Mutating an antibody Fv against a thioredoxin domain-containing protein

The target was a thioredoxin domain-containing protein from Persephonella, possibly a single domain of it.

Target sequence: MVNVNKVVIELLYKNGCPACIDIIEMVKSILAELGDYSDSIDFVTLDLFKDNERVVELGMYKCPSLAINGTVHYVGTKPTKEELKNLIVCELSKLLDIKAENR

Starting Fv, numbered sequentially along each chain: VH: QVQLQQSGAELMKPGASVKISCKATGYDLGERFVAWVKQRPGHGLEWIGEIIAAFGFTNYNEKFKGKATFTADTSSNTAYMQLSSLTSEDSAVYYCARANKALLKMDYWGQGTTLTVSS VL: DIQMTQTTSSLSASLGDRVTISCRASQDISNALNWYQQKPDGTVKLLIYYASKLGSGVPSRFSGSGSGTDYSLTISNLEQEDIATYFCQQAFNLPWTFGGGTKLEIK

This is the structural model for those sequences.
Amino acid sequence: MVNVNKVVIELLYKNGCPACIDIIEMVKSILAELGDYSDSIDFVTLDLFKDNERVVELGMYKCPSLAINGTVHYVGTKPTKEELKNLIVCELSKLLDIKAENR
Amino acid sequence: QVQLQQSGAELMKPGASVKISCKATGYDLGERFVAWVKQRPGHGLEWIGEIIAAFGFTNYNEKFKGKATFTADTSSNTAYMQLSSLTSEDSAVYYCARANKALLKMDYWGQGTTLTVSS
Amino acid sequence: DIQMTQTTSSLSASLGDRVTISCRASQDISNALNWYQQKPDGTVKLLIYYASKLGSGVPSRFSGSGSGTDYSLTISNLEQEDIATYFCQQAFNLPWTFGGGTKLEIK
Repeated sequence: MVNVNKVVIELLYKNGCPACIDIIEMVKSILAELGDYSDSIDFVTLDLFKDNERVVELGMYKCPSLAINGTVHYVGTKPTKEELKNLIVCELSKLLDIKAENR
Repeated sequence: QVQLQQSGAELMKPGASVKISCKATGYDLGERFVAWVKQRPGHGLEWIGEIIAAFGFTNYNEKFKGKATFTADTSSNTAYMQLSSLTSEDSAVYYCARANKALLKMDYWGQGTTLTVSS
Repeated sequence: DIQMTQTTSSLSASLGDRVTISCRASQDISNALNWYQQKPDGTVKLLIYYASKLGSGVPSRFSGSGSGTDYSLTISNLEQEDIATYFCQQAFNLPWTFGGGTKLEIK
């Protein structure tokens, strides 16, 4: 799911997964640090059964799996907060660059 | 018109610190990456790192961690690089440049700032 | 880190010549390759980005080509103002890295 006006973070989530909870807390912390720019970020959790088509399309075969703008960066592992922030900031800066070019 | 204007040449003694400025006109510096580049004869061009002030984010080449510190003042549309504990190895020309992450380029460069560190 | 190699450190050519400058990456960089011109006074200008795309205001006599690990900058109809050092730079992975430069002189 790609929103041309947003950075989309997709997490394959499972109840009782400590790494999934850790990633959610990392994302919340990063969004808080980004202030108003977090309005350009969508964070979505995916369920294996309810979101099966999307999960298969992305190739997320283990929890946790994490994609940013449709690119899977982690499968069955979690990032550090620094790694995750770097990925998010990179995609957000691309969005701002595209908007500036279109003005 | 996009322009990056850097501060003037510096002559420094070993052990001192220096702060080089890079003032942007024609765009909002805080919402774009500013890259810093070192040029020394015999060592070519080296990417020192980058800052994007709007996101509170800096990224340093491992080689320059502890040497270079990036800041920005969005109210004056100016980026800064501080170099600490100067040695003769820090004698170089330093550039700032605007980076575009969508197009993967550095499209506008400052004029360069010459730093000479001599004993 | 990705190493960028320009094996020719300097070259001489005549006005009107076609000149080709080569650049090799230590790994596939998927066309994330830029060319910069540094004039003798130290000013730096982006010439080519993404291997072959022309920078803003850059004359069409400059062109870029290549893929994978091997890239080239071509200057057709060489002019006096083309006296400069030319650097390739990869933008595939951080840290971004540069070739050693190729100094172009007019004989």

All structures and effects described here came from structure prediction, not measurement, and real binding may differ.

We began with heavy-chain F33I+F57I+K101F. Phe33 had rested against the target's Val89 and Ser93, Phe57 against Asn86 and Val89, and the backbone of Lys101 had hydrogen-bonded to Asp97. The combination was computed to be unfavorable, so the starting design remained the incumbent, our best so far. No reliable complex emerged, and the three mutations could not be judged separately.

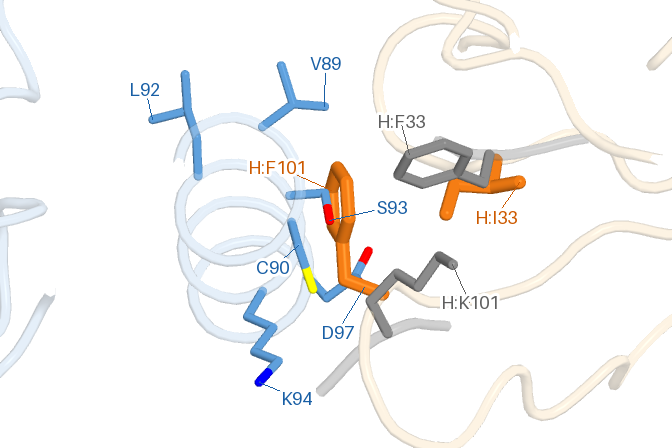
Heavy-chain K101F and F33I laid onto the earlier pose near target Val89, Ser93 and Asp97, with old side chains gray, new ones orange and target residues blue. Dashes in these pictures mark polar contacts in a single prediction; the text counts only contacts that most of the models share.

Next came heavy-chain G56Y+M106L. Gly56, in CDR-H2, had only grazed the target's Lys85, and Met106, in CDR-H3, had no stable contact. This design was predicted to bind more tightly and became the incumbent. Tyr56 made a backbone hydrogen bond to Lys85, heavy-chain Lys101 settled against Ser93, and Leu106 stayed off the target. Since that bond did not use the tyrosine ring, a better-seated loop may have been the benefit.

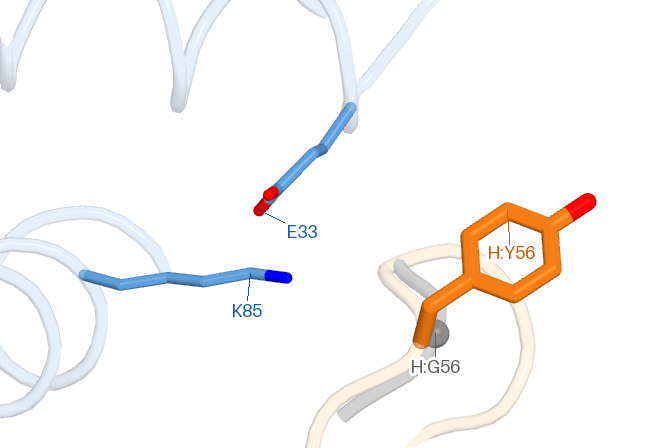
Heavy-chain G56Y beside target Glu33 and Lys85.

Heavy-chain N100H+K101R changed neighbors in CDR-H3. Asn100 had touched the target's Asp97 and hydrogen-bonded to Glu101, while Lys101 had met Ser93 and Asp97. The pair was computed to be unfavorable and was dropped. Both new residues kept those interactions, His100 also leaned on Glu101, and heavy-chain Asp107 no longer sat near that like charge. The contacts did not explain the setback.

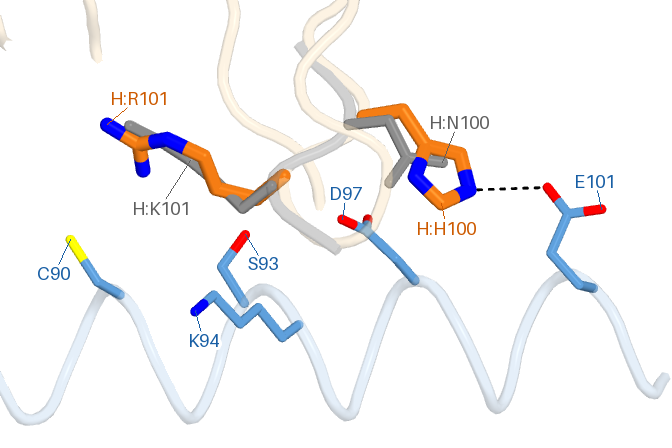
Heavy-chain K101R and N100H near target Ser93, Asp97 and Glu101.

We then paired heavy-chain F57V+K101R with light-chain A32V. Phe57 had covered the target's Lys85, Asn86 and Val89, Lys101 had met Ser93 and Asp97, and Ala32 had no lasting contact. Weaker binding was predicted, and the incumbent stood. Val57 gave up Asn86, Arg101 gave up Ser93, and light-chain Val32 found no partner. Thinner packing was a possible cause, though no single mutation could be blamed.

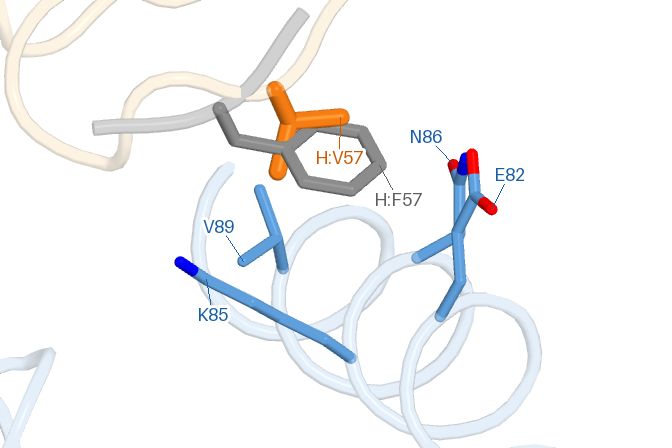
Heavy-chain F57V facing target Lys85, Asn86 and Val89.

Heavy-chain F33Y+Y56R+A102V spanned all three heavy-chain loops. Phe33 had lain on the target's Val89 and Ser93, Tyr56 had bonded to Lys85, and Ala102 had nestled against Lys94 and Ile98. The set was computed to be unfavorable. Arg56 added a hydrogen bond to the backbone of target Glu33, but Tyr33 lost Val89 and Val102 lost Ile98. Heavy-chain Lys101 traded Ser93 for Cys90, and Asn100 let go of Asp97 and Glu101. Perhaps the bulkier, branched valine had displaced CDR-H3.

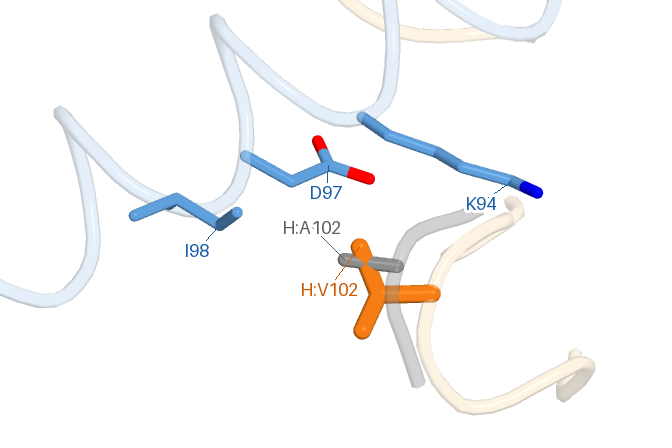
Heavy-chain A102V near target Lys94, Asp97 and Ile98.

In heavy-chain R32P+F55L+F57M, the replaced Arg32 had formed salt bridges with the target's Asp97 and Glu101. Phe55 had sat among Leu34, Tyr37, Val89, Leu92 and Leu96, and Phe57 on Lys85, Asn86 and Val89. This design was predicted to bind much more weakly, and it had no dependable pose. Proline could not supply the charge and leucine offered less surface than phenylalanine, so electrostatic pairing and hydrophobic packing may both have suffered.

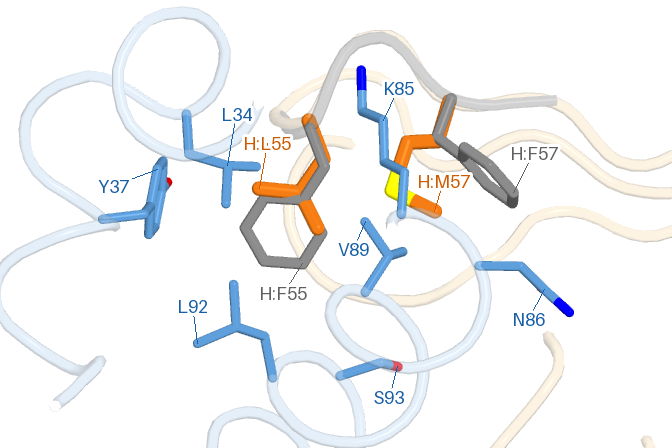
Heavy-chain F55L and F57M laid onto the earlier pose near target Leu34, Tyr37, Asn86 and Val89.

Heavy-chain F57L+K101L put leucine at two sites. Phe57 had contacted the target's Lys85, Asn86 and Val89, and Lys101 had contacted Ser93 and Asp97. The result was computed to be strongly unfavorable, with no trustworthy placement of the antibody. A backbone bond can in principle survive such a swap, so the lost positive charge near acidic Asp97 was one plausible cause.

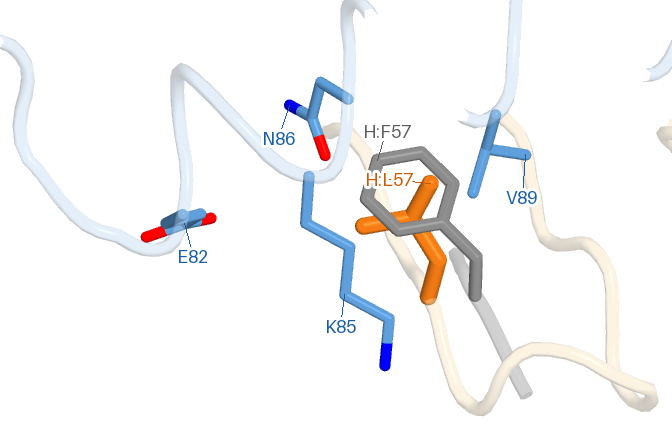
Heavy-chain F57L beside target Lys85, Asn86 and Val89.

With heavy-chain F33L+I52F, an aromatic ring moved from CDR-H1 to CDR-H2. Phe33 had pressed on the target's Val89 and Ser93, which Ile52 had only brushed. Far weaker binding was predicted, and the docking became uncertain. A ring at 52 may have crowded this spot without replacing the one removed from 33.

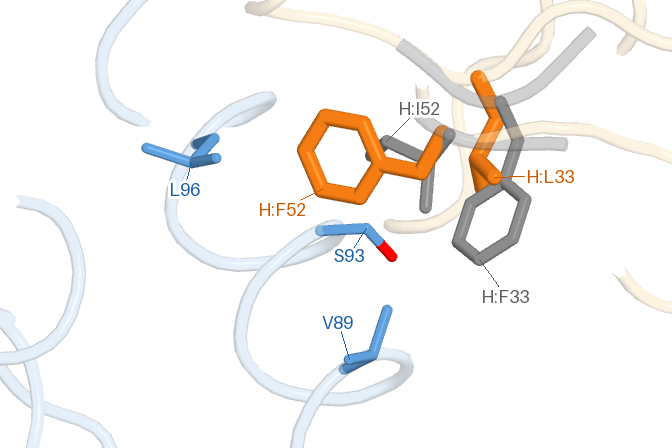
Heavy-chain I52F and F33L near target Val89, Ser93 and Leu96.

We turned to heavy-chain F33W+A99F+K101R. Phe33 had lain against the target's Val89 and Ser93, Ala99 had skimmed Asp97, and Lys101 had met Ser93 and Asp97. These mutations were computed to be favorable, and all three entered the incumbent. Trp33 kept its packing and added a hydrogen bond to Ser93, something an indole can do and a phenyl ring cannot. Arg101 lay along Cys90 and Lys94, still bonded to Asp97, while Phe99 had no stable contact. Heavy-chain Phe57 also reached Glu82, and Arg32 lost its packing on Asp97 but kept the salt bridge. Because K101R had appeared in two unfavorable designs, tryptophan seemed the likelier contributor, though it was not tested alone.

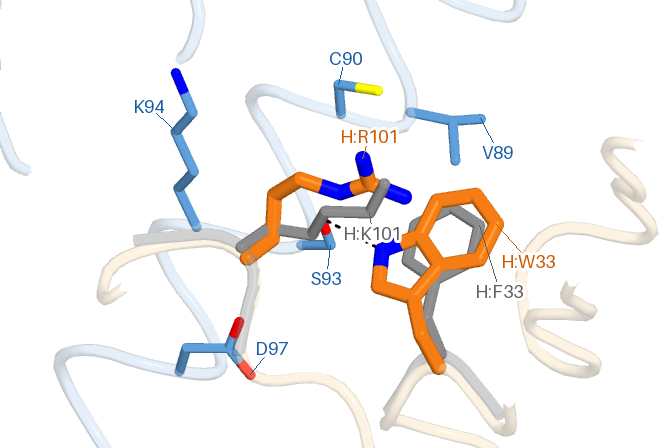
Heavy-chain K101R and F33W with target Val89, Cys90, Ser93, Lys94 and Asp97.

Heavy-chain R32Y+N59L followed. Arg32 had held the salt bridge to the target's Asp97, and Asn59 had lain just within reach of Asn86. The design was predicted to bind much more weakly and yielded no credible complex. Tyrosine could not replace the ion pair, and leucine put a nonpolar group beside a polar amide; either might have mattered.

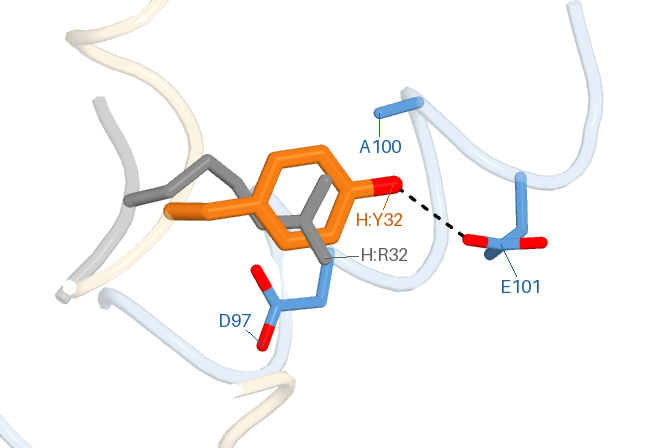
Heavy-chain R32Y near target Asp97, Ala100 and Glu101.

Heavy-chain R32F+L103K again changed Arg32, the partner of target Asp97, along with Leu103, which had no regular contact. The pair was computed to be unfavorable. Phe32 rested on the target's Ala100, Lys103 formed a salt bridge with Glu101, and heavy-chain Ala102 gained contact with Asp97. An ion pair at Glu101 apparently did not make up for the one lost at Asp97.

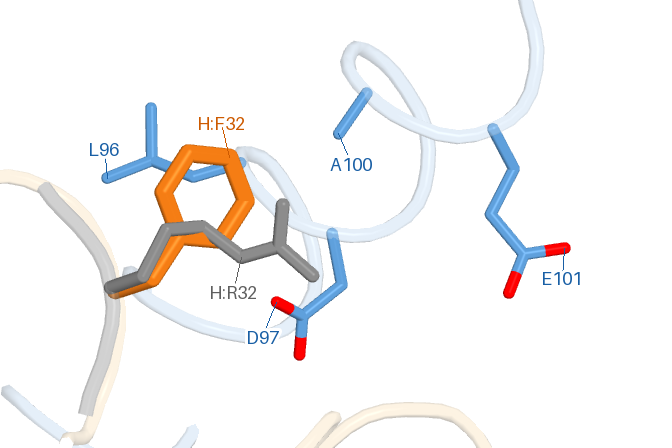
Heavy-chain R32F beside target Leu96, Asp97, Ala100 and Glu101.

Then came heavy-chain F57G+N59T. Phe57 had stretched over the target's Glu82, Lys85, Asn86 and Val89, with Asn59 at the edge of Asn86. Predicted binding was much weaker. Gly57 scarcely reached Val89, Thr59 had no steady partner, and heavy-chain Glu31 lost its packing on Tyr37. Removing the side chain at 57 probably left Val89 poorly covered and the loop more flexible.

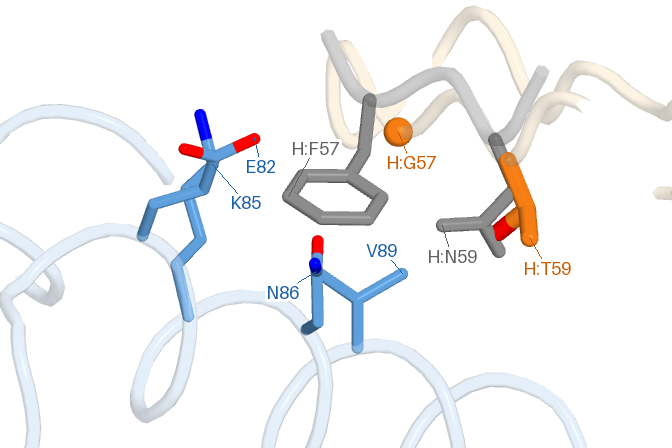
Heavy-chain F57G and N59T near target Glu82, Lys85, Asn86 and Val89.

In heavy-chain I52F+F99Q+N100Y, Ile52 had lightly touched the target's Val89 and Ser93, Phe99 had stayed clear, and Asn100 had contacted Asp97 and bonded to Glu101. This set was computed to be highly unfavorable, leaving the pose unresolved. It shared I52F with an earlier design that fared similarly, which hinted at limited room there without proving it.

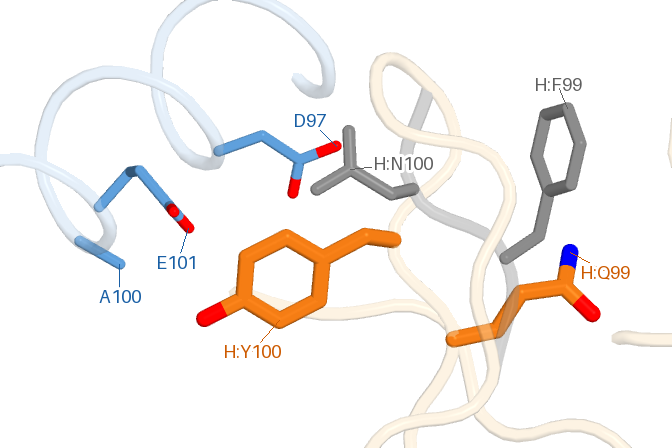
Heavy-chain N100Y and F99Q near target Asp97, Ala100 and Glu101.

Heavy-chain F55V+F57S replaced both CDR-H2 phenylalanines. Phe55 had touched the target's Leu34, Tyr37, Val89, Leu92, Ser93 and Leu96, and Phe57 had spanned Glu82, Lys85, Asn86 and Val89. The design was predicted to bind far more weakly. Val55 kept its backbone bond to Lys85 but fell short of Leu92, Ser93 and Leu96, and Ser57 retained only Val89. Heavy-chain Asn100 also lost its bond to Glu101. Valine was probably too small to fill the hydrophobic patch.

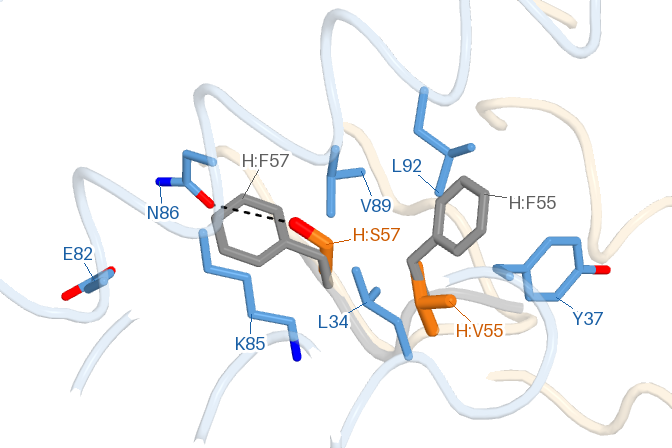
Heavy-chain F55V and F57S against target Leu34, Tyr37, Lys85, Val89 and Leu92.

We next examined heavy-chain E31K+R101H. Glu31 had hydrogen-bonded to the target's Tyr37 and rested on it and Leu96, while Arg101 had met Cys90, Lys94 and Asp97. The change was computed to be strongly unfavorable, and no convincing arrangement was found. Lysine cannot accept a hydrogen bond from tyrosine as glutamate can, and histidine is shorter than arginine and mostly neutral, so both sites may have suffered.

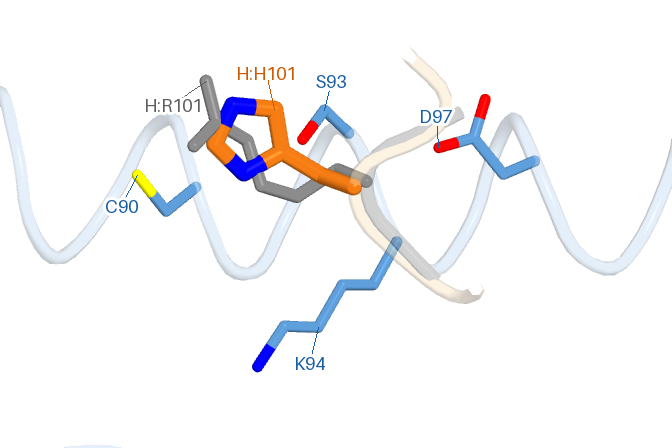
Heavy-chain R101H near target Cys90, Ser93, Lys94 and Asp97.

Heavy-chain T58S+L104S altered a CDR-H2 residue and a CDR-H3 residue, neither in steady contact with the target. Tighter binding was predicted, making this the incumbent. Neither serine engaged the target, but heavy-chain Asn59 gained a hydrogen bond to Asn86. The effect was presumably indirect, perhaps a small adjustment of the loop around Ser58.

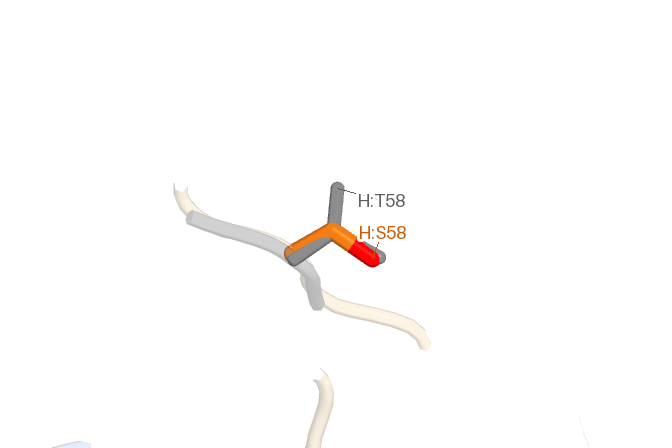
Heavy-chain T58S, with no target residue close enough to be drawn.

Heavy-chain E31W+F57D+R101F replaced Glu31 at the target's Tyr37 and Leu96, Phe57 over the stretch from Glu82 to Val89, and Arg101 at Cys90, Lys94 and Asp97. It was computed to be very unfavorable, with no well-defined complex. Aspartate would have brought negative charge near Glu82 and nonpolar Val89, while the two aromatics removed charged groups from polar surroundings. Any of these could have contributed.

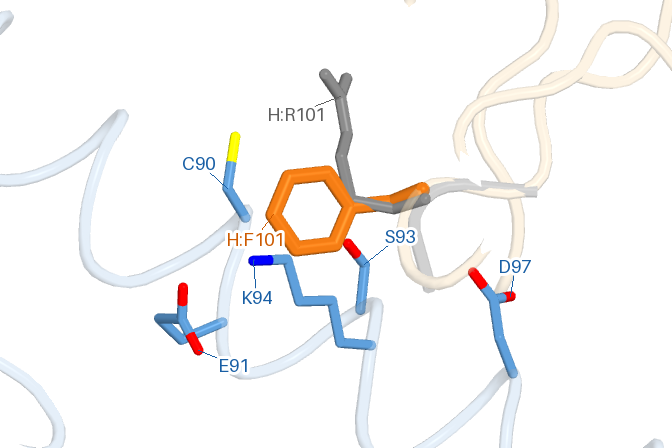
Heavy-chain R101F laid onto the earlier pose near target Cys90, Ser93, Lys94 and Asp97.

In heavy-chain V34T+Y56S+F57V, Val34 had no persistent contact, Tyr56 by now only skirted the target's Glu33 and Lys85, and Phe57 had covered Glu82, Lys85, Asn86 and Val89. This design was predicted to bind more tightly and became the incumbent. Thr34 stayed off the target, Ser56 grazed Lys85, and Val57 held Lys85 and Val89. Heavy-chain Trp33 gained Cys90 and Ala102 gained Ile98, while Ala54 lost Tyr37, Phe55 lost Ser93 and Arg101 lost Cys90. The contacts gave no clear reason for the gain. F57V had earlier been part of an unfavorable design, so its effect probably depended on the surrounding residues.

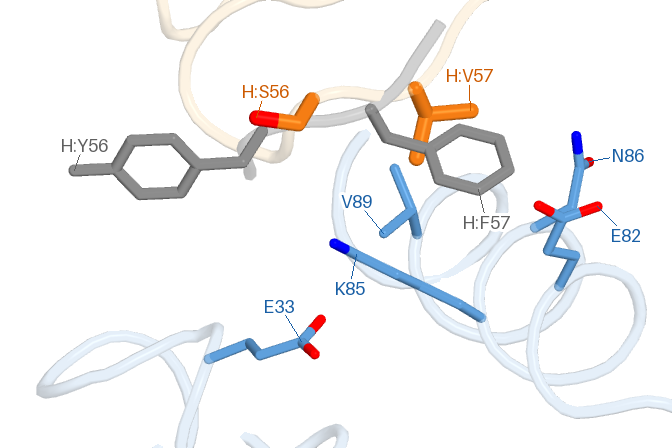
Heavy-chain F57V and Y56S near target Glu33, Lys85, Asn86 and Val89.

That design was the best overall, with a confidently modelled interface, and was predicted to bind much more tightly than the start. It carried heavy-chain F33W+V34T+Y56S+F57V+T58S+A99F+K101R+L104S+M106L and an unchanged light chain.

Final sequences: VH: QVQLQQSGAELMKPGASVKISCKATGYDLGERWTAWVKQRPGHGLEWIGEIIAAFSVSNYNEKFKGKATFTADTSSNTAYMQLSSLTSEDSAVYYCARFNRALSKLDYWGQGTTLTVSS VL: DIQMTQTTSSLSASLGDRVTISCRASQDISNALNWYQQKPDGTVKLLIYYASKLGSGVPSRFSGSGSGTDYSLTISNLEQEDIATYFCQQAFNLPWTFGGGTKLEIK

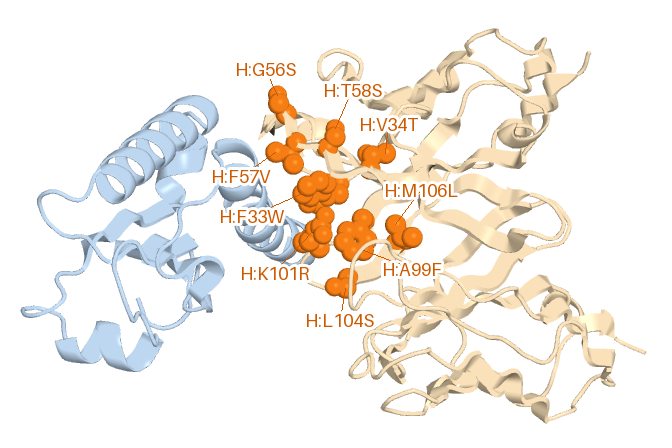
The whole final complex, with the target pale blue, the binder pale orange and side chains that differ from the start as orange spheres.

Taken together, the predictions favored a heavy-chain grip on a helical surface that was hydrophobic in one part and acidic in another. They favored a large nonpolar side chain, Phe55, on the target's Leu34, Tyr37, Val89, Leu92 and Leu96, and Trp33 covering Val89 and Cys90 while hydrogen-bonding to Ser93. Heavy-chain position 57 suited nonpolar cover for Val89, with valine sufficient in the right setting. At the margins, heavy-chain Glu31 and Asn59 supplied hydrogen bonds to the target's Tyr37 and Asn86.

At the target's Asp97, the predictions favored a salt bridge from heavy-chain Arg32 and backbone bonds from positions 101 and 102, with a long basic residue at 101 and a small alanine at 102 against Lys94 and Ile98. They disfavored designs that removed the positive charge at heavy-chain 32 or 101, shrank the aromatics at 33 or 55, put a ring at 52, or placed glycine, serine or aspartate at 57. Since every design combined mutations, these preferences were inferred from groups of changes and did not establish the worth of any one residue.